# Side-chain changes in a minibinder against a sigma-70 factor

The target is the RNA polymerase sigma-70 factor from Pedobacter, or possibly one domain of it.

Target sequence: MLRGKTHTESDSLLLAEMRSGSKAAFDLLYEKYKKDVYAEANKRLHDPELAQDITQDVFTSLWLKGNHQEIANLPGYLFISIRNLVLRSIARQDKFVPMQELLTDLLESKERPDQQMLYKELLEAYEAIVNNLPDQQRIIYKMRYTENRSPEEIAELLNLSPKTVRNHLGKALASLKSAMMIIHILIYLSGEQ

Starting binder, 63 residues: MKLSPKEALELFFFIFYFGVLILKAAASSGSSKEEYDEALDAYLDAIDDFFDEIEEEDEEEDE

Predicted starting complex, target first:
Amino acid sequence: MLRGKTHTESDSLLLAEMRSGSKAAFDLLYEKYKKDVYAEANKRLHDPELAQDITQDVFTSLWLKGNHQEIANLPGYLFISIRNLVLRSIARQDKFVPMQELLTDLLESKERPDQQMLYKELLEAYEAIVNNLPDQQRIIYKMRYTENRSPEEIAELLNLSPKTVRNHLGKALASLKSAMMIIHILIYLSGEQ
Amino acid sequence: MKLSPKEALELFFFIFYFGVLILKAAASSGSSKEEYDEALDAYLDAIDDFFDEIEEEDEEEDE
């Protein structure tokens, strides 16, 4: 898995040689990482031909941009590059790979009824967290994340300043993050028993 | 990175759900305390990274 890989001294040496213009160094980095990049792209796209195109674009970007900057974490750089190119591909082509569909595919590959039940329980926990937000935060959060409205649109609709809307969104997101972390800590603690 | 708000919410559930799965699997498998602590730390870091991305102003290039 690309995200779990560690930047090696060999990566540093090859990146330095590539910055000096060595195509051979670039080819070695390509061969080392191409399978992982392809797998990560296809996991999100479910389209082998598009995933191959994204893989080529990732390494083209590495060659063109990597020559102008030092990369301290190559696996991390590649992961971010894949994510950005996948998102741009989705936005440009009217072609959707909804995140819901990706999650469903992963759940089906596990084929466990308890995993579907867990997803439903987490969705209920999320809804409870949102419903416990202070009223103004809850309304603004739902307009942003359920109704897909911009902060400017929300400000206009509620007769608030955009700064006030952003403040409410920030507080709502902080509450959601805290609740999420607490739930995982509680699961962690229950597993210690 | 620029996700729609709906896409950001779906990625939130992906991270949330798989974090819970990883912790439950580690607890069930009899993993060492060190492995279990590392799983929690990795997941809390993923939560931090996710919220940093969705709270970020539009600082990414428009390219």
């Amino acid at each position: 898995m690309l995200r779990g890989k560690t930047h090696t001294e060999s990566d540093s040496l090859l990146l330095a040689e590539m910055r000096s213009g060595s195509k051979a160094a670039f080819d070695l980095l390509y061969e080392k990482y191409k399978k992982d990049v392809y797998a990560e792209a296809n996991k999100r796209l479910h389209d082998p031909e598009l995933a191959q195109d994204i893989t080529q674009d990732v390494f083209t970007s590495l060659w063109l941009k990597g020559n102008h900057q030092e990369i301290a974490n190559l696996p991390g750089y590649l992961f971010i590059s894949i994510r950005n190119l996948v998102l741009r591909s989705i936005a440009r082509q009217d072609k959707f790979v909804p995140m819901q569909e990706l999650l469903t595919d992963l759940l089906e590959s596990k084929e466990r009824p308890d995993q579907q039940m867990l997803y439903k329980e987490l969705l209920e926990a999320y809804e409870a967290i949102v419903n416990n937000l202070p009223d103004q935060q809850r309304i603004i959060y739902k307009m942003r994340y359920t109704e897909n409205r911009s902060p400017e649109e929300i400000a206009e609709l509620l007769n608030l300043s955009p700064k006030t809307v952003r403040n409410h969104l920030g507080k709502a997101l902080a509450s959601l993050k805290s609740a999420m972390m607490i739930i995982h800590i509680l699961i962690y603690l229950s597993g210690e028993q | 990175m620029k996700l729609s708000p709906k896409e950001a919410l779906e990625l939130f559930f992906f991270i949330f759900y798989f974090g819970v799965l990883i912790l439950k699997a580690a607890a069930s498998s009899g993993s060492s305390k060190e492995e279990y602590d590392e799983a929690l730390d990795a997941y809390l870091d993923a939560i931090d990274d996710f919220f940093d991305e969705i709270e970020e102003e539009d600082e990414e290039e428009d390219e």

Every structure and effect described here comes from computational prediction, not from experiment.

## The rim and the aromatic center

The E57Y mutant was predicted to bind the target about as well as the starting design, which remained the incumbent. E57, late in the binder's helix 2, had no steady partner, and tyrosine only grazed the target's R144. A large ring probably adds little with so little surface in reach.

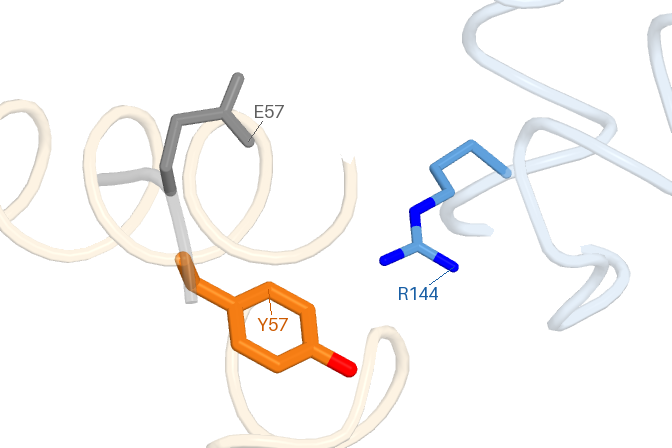
E57Y near target R144, with the old side chain gray, the new one orange and target residues blue. These views use one predicted model apiece and draw its polar contacts as dashes; the discussion ignores those that don't recur across predictions.

Against the incumbent, the F16S mutant lost on predicted affinity. F16, in the middle of helix 1, had nestled against the target's L122, M180, I183 and H184. With serine, the binder could not be placed reliably. A small polar side chain presumably left this largely hydrophobic patch unfilled.

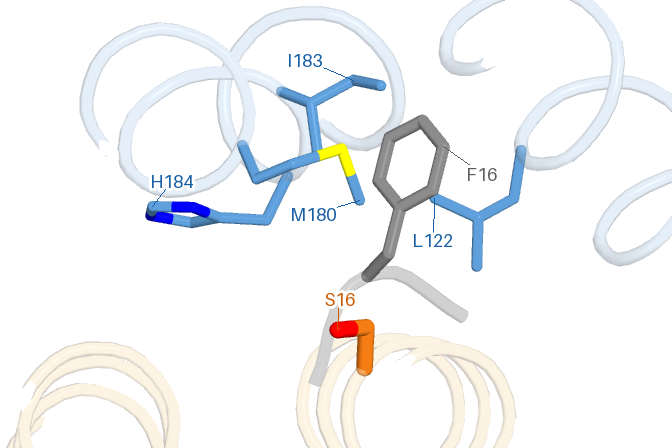
F16S with target L122, M180, I183 and H184.

With F12Y, Y36F, I47L and E63D, the binder was expected to grip the target worse, and its position became uncertain. F12 had lain against target Y126, L176 and M180, and I47 against target M180 and M181, while E63 had no lasting contact. Y36 had hydrogen-bonded to the target backbone at I187 and Y188, which a phenylalanine ring cannot do. No single change could be blamed.

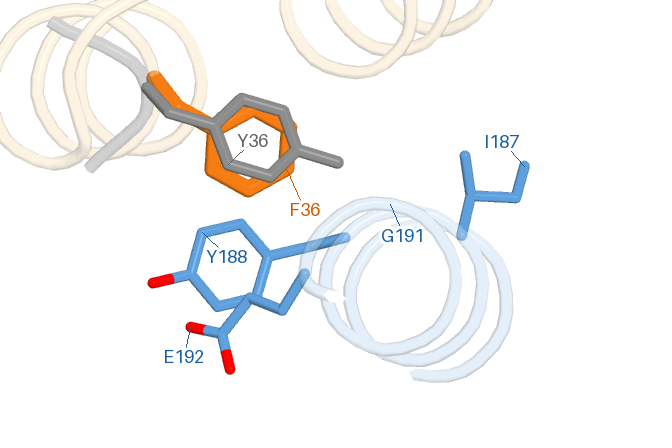
Y36F laid onto the earlier pose, with target I187, Y188, G191 and E192.

The E7Y mutant was modelled to bind about as well as the incumbent. Neither side chain at this helix 1 position held on to the target. Contacts changed elsewhere: for example, binder L40 reached target R83, while binder K33 lost its salt bridge to target E192.

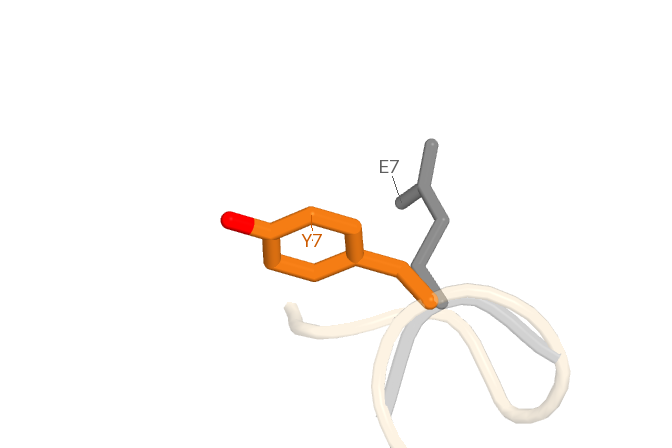
E7Y, with no target residue close enough to draw.

## The face of helix 1

Against the incumbent, the mutant combining L3Y, F13Y, Y17L and L21F tied on predicted affinity. Y13 kept the target's L123 and Y126 but lost its L122. L17 still met target Y119 and L122 but gave up the tyrosine's hydrogen bond to the Q115 backbone. In a shifted pose, F21 traded target L118 for Q115, and the loop residue Y3 brushed target A91 and R92. This leucine-rich surface seemed to accept more than one hydrophobic arrangement.

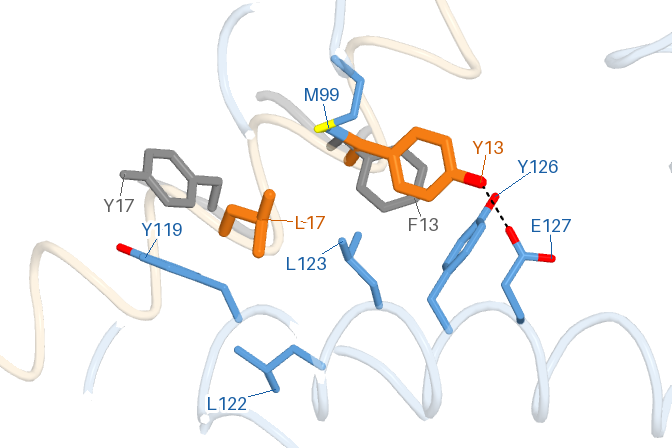
Y17L and F13Y with target M99, Y119, L122, L123, Y126 and E127.

With F13M, the binder's computed grip was about the same. Methionine retained target L123 and Y126 and exchanged L122 for Y119 as the pose moved. A flexible nonpolar chain could apparently stand in for the ring.

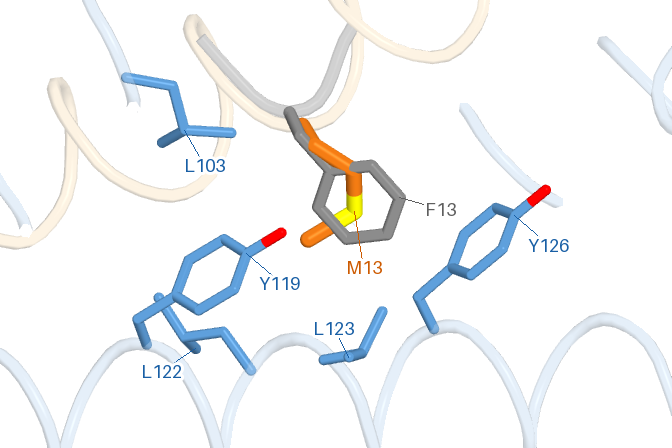
F13M with target L103, Y119, L122, L123 and Y126.

The mutant carrying L9F, V20I, L23T and E63V was predicted to bind worse, and no dependable pose emerged. L9 had touched target Y126, V20 had met target L118, L122 and I187, and L23 had rested on target H184. E63 had been free. Crowding at 9 or 20, or lost packing at 23, could have been responsible.

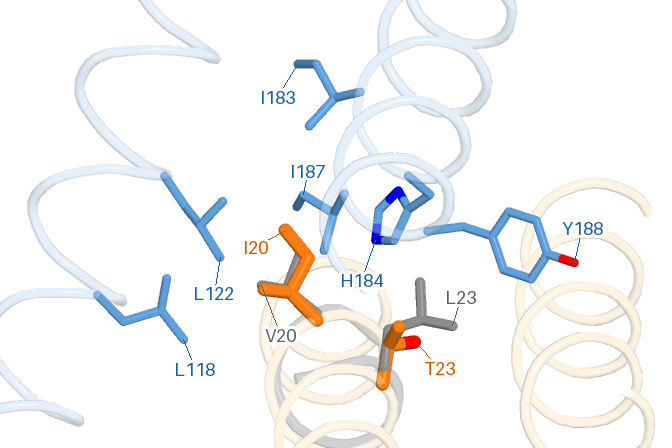
V20I and L23T laid onto the earlier pose, with target L118, L122, I183, H184, I187 and Y188.

Against the incumbent, the mutant with L3F, E10Q, F13E and Y17F drew level on predicted affinity. Positions 3 and 10 stayed clear of the target. Even glutamate at 13 lay against target L123 and Y126, perhaps through its methylene groups. F17 preserved the packing on target L118, Y119 and L122 without the hydroxyl, suggesting that the tyrosine's hydrogen bond was dispensable.

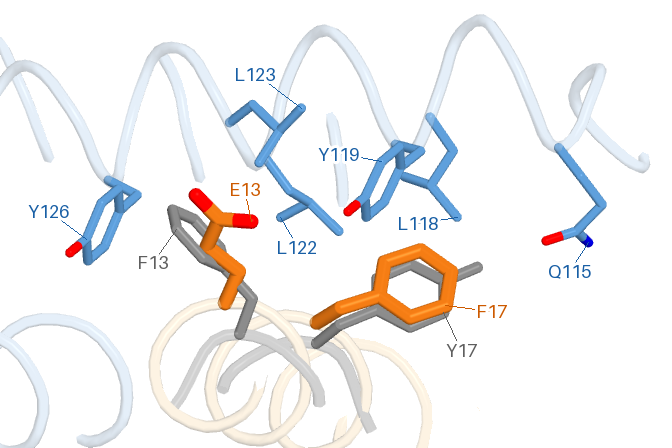
Y17F and F13E with target Q115, L118, Y119, L122, L123 and Y126.

With E10I, I15L, Y17F and V20I, the binder was expected to grip about the same. Position 10 remained unengaged, L15 barely reached the target's M180 where isoleucine had packed, and F17 kept target L118 and L122. I20 held target L122 and picked up I183, losing L118 and I187. Isoleucine at 20 was therefore tolerable, at least in this company.

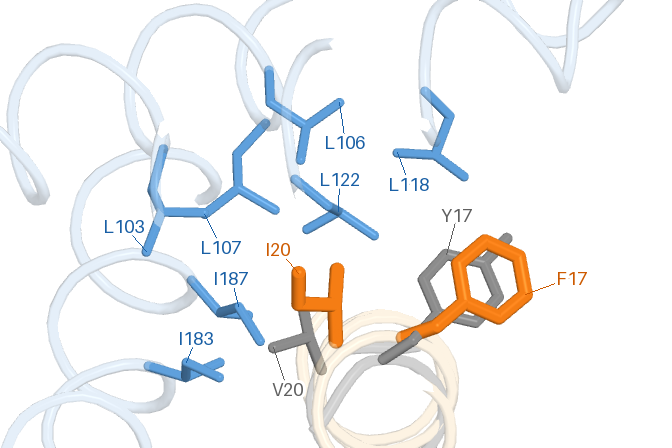
Y17F and V20I with target L103, L106, L107, L118, L122, I183 and I187.

The mutant combining F13I, F14Y, Y17E and F18S was computed to bind worse and had no trustworthy pose. F14 and F18 had lacked stable partners, whereas F13 and Y17 had covered the target's hydrophobic stretch from L118 to Y126. Putting a carboxylate at 17, among the target's leucines, was a plausible cause, though it was never tested alone.

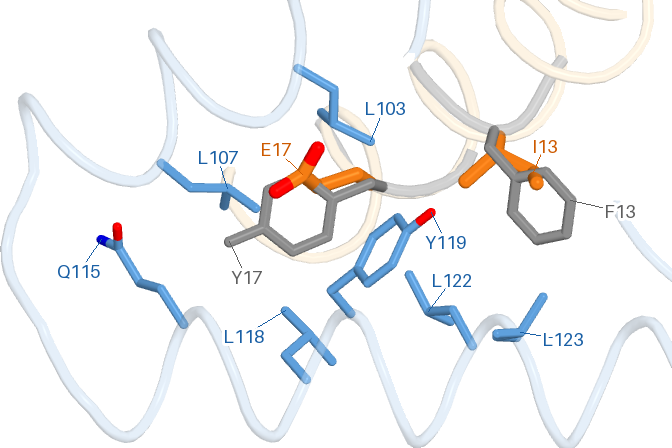
Y17E and F13I laid onto the earlier pose, with target L103, L107, Q115, L118, Y119, L122 and L123.

## Along helix 2

Against the incumbent, the E55V mutant won on predicted affinity and took its place. Both glutamate and valine only skimmed the target's L173, so the contacts did not explain the gain. A nonpolar side chain may simply have been a better neighbor for leucine than a charged one.

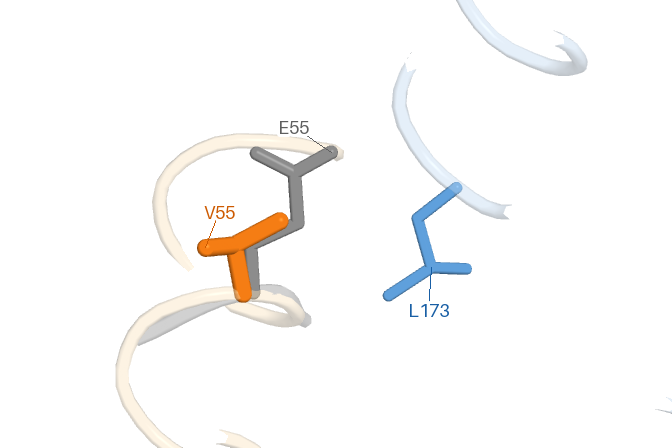
E55V beside target L173.

With D37A, the binder's modelled grip was about the same, and the change was not kept. D37 had formed a salt bridge with target R83 and a hydrogen bond with target Y188, but also sat near the like-charged target E192. Alanine kept only the packing on Y188, in a shifted pose. Lost attraction and relieved repulsion may have cancelled.

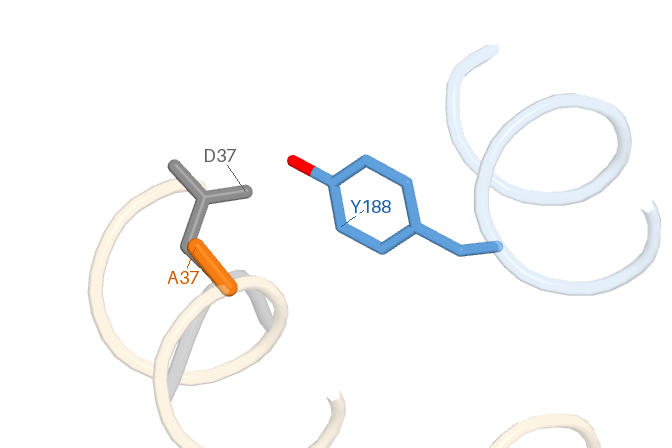
D37A beside target Y188.

The Y36R mutant was predicted to bind the target far better and became the incumbent. Y36 had lain against target Y188 and G191 and hydrogen-bonded to the Y188 backbone. Arginine still packed on Y188 and formed a salt bridge with target E192, replacing the one from binder K33. Its long aliphatic stem and charged tip likely suited an aromatic ring next to an acid. Elsewhere, binder D41 paired with target R83 and binder K24 bonded to the backbone of target S109, which may also have helped.

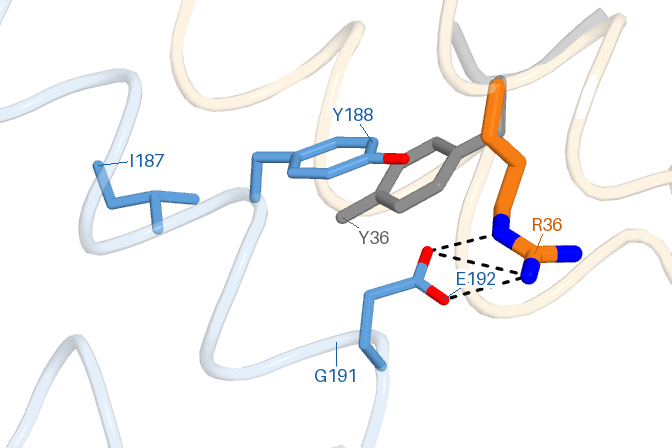
Y36R with target I187, Y188, G191 and E192.

## Positions 14 to 21 and the end of helix 2

Against the incumbent, the mutant with F14R, F18S, V20A and D58I won on predicted affinity, and all four changes were carried forward. Positions 14 and 18 had no steady target contact before or after. A20 gave up valine's contacts with target L106, L118 and I187, kept L122, and made a backbone hydrogen bond to H184. Where D58 had hardly reached target R166, I58 packed against R166 and L169 and bonded to R166 through its backbone. That added packing was a possible source of the gain, but no change was isolated.

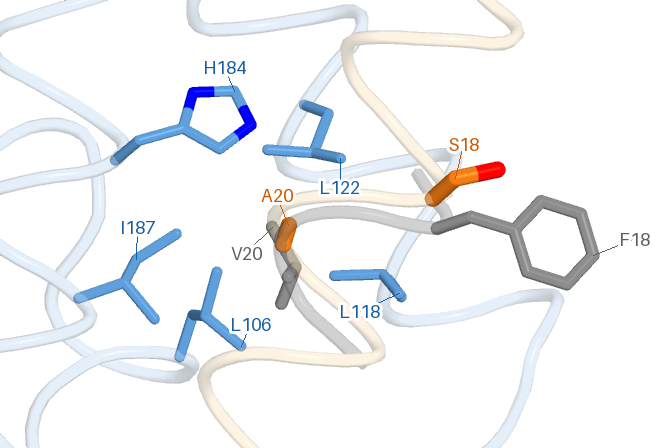
V20A and F18S with target L106, L118, L122, H184 and I187.

With L21H, the binder was expected to grip the target worse, so the incumbent stayed. Leucine had rested on target L118, whereas histidine met target Q115. The pose moved, and binder K24 lost its backbone hydrogen bonds to target L106 and S109. Phenylalanine had also switched to Q115 in an earlier mutant that tied, so histidine's polarity or the disruption at K24 may have mattered more than the new partner.

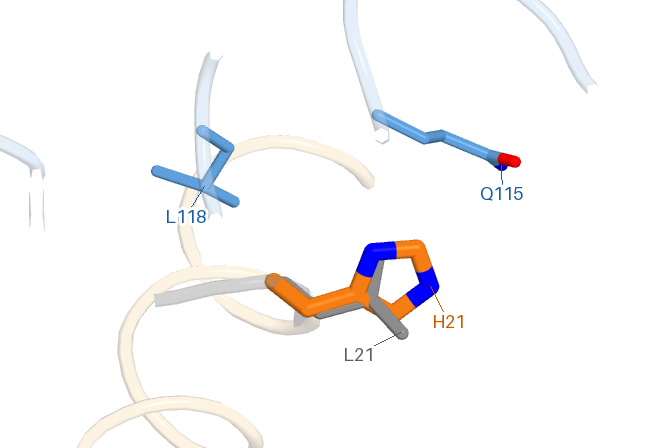
L21H with target Q115 and L118.

The F16A mutant was predicted to bind worse and was also set aside. Alanine kept the backbone hydrogen bond to target H184 but lost the ring's packing on target L122, M180, I183 and H184. The binder shifted, and its I15 came away from target M180. Since both serine and alanine fell short, missing bulk seemed a better explanation than polarity alone.

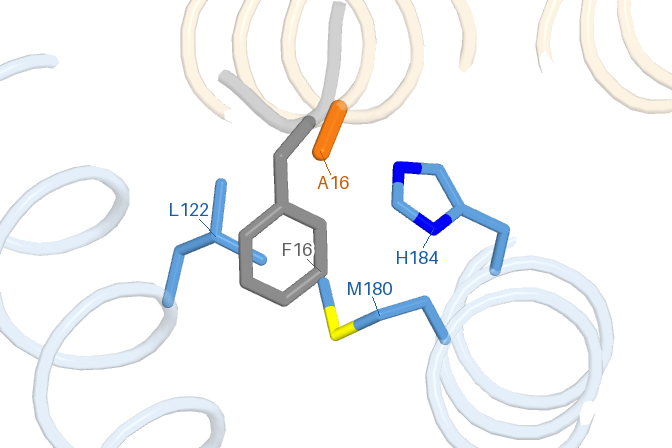
F16A with target L122, M180 and H184.

## The interface as a whole

The best design carried F14R, F18S, V20A, Y36R, E55V and D58I. It was predicted to bind far better than the starting design, with a confidently modelled interface.

Final binder: MKLSPKEALELFFRIFYSGALILKAAASSGSSKEERDEALDAYLDAIDDFFDEIVEEIEEEDE

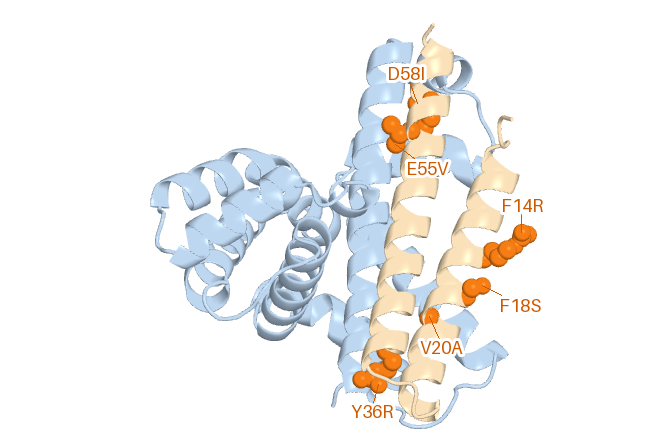
The final complex, with the target pale blue, the binder pale orange and the side chains that differ from the start as orange spheres.

The predictions favor a hydrophobic core built around a large side chain at binder position 16, where phenylalanine covers target L122, M180, I183 and H184. Binder F12, I15, I47 and F51 surround target M180, although none was tested alone. Position 13 accepts varied side chains, position 17 tolerates leucine or phenylalanine, and position 20 can be as small as alanine. Leucine is preferred to histidine at 21.

At the edges, the models favor arginine at binder position 36, against target Y188 and E192, and valine at 55, beside target L173. Isoleucine at 58 packs well, with the caveat that it arrived in a group. The binder's acids also pair with basic target residues: D37 and D41 with R83, D48 and D52 with K177, and E61 and D62 with R166. Removing D37, however, made little predicted difference.

The predictions argue against shrinking position 16, against histidine at 21 and, less certainly, against an acid at 17. They offer no reward for tyrosine at 7 or 57, where the target is at or beyond the limit of reach.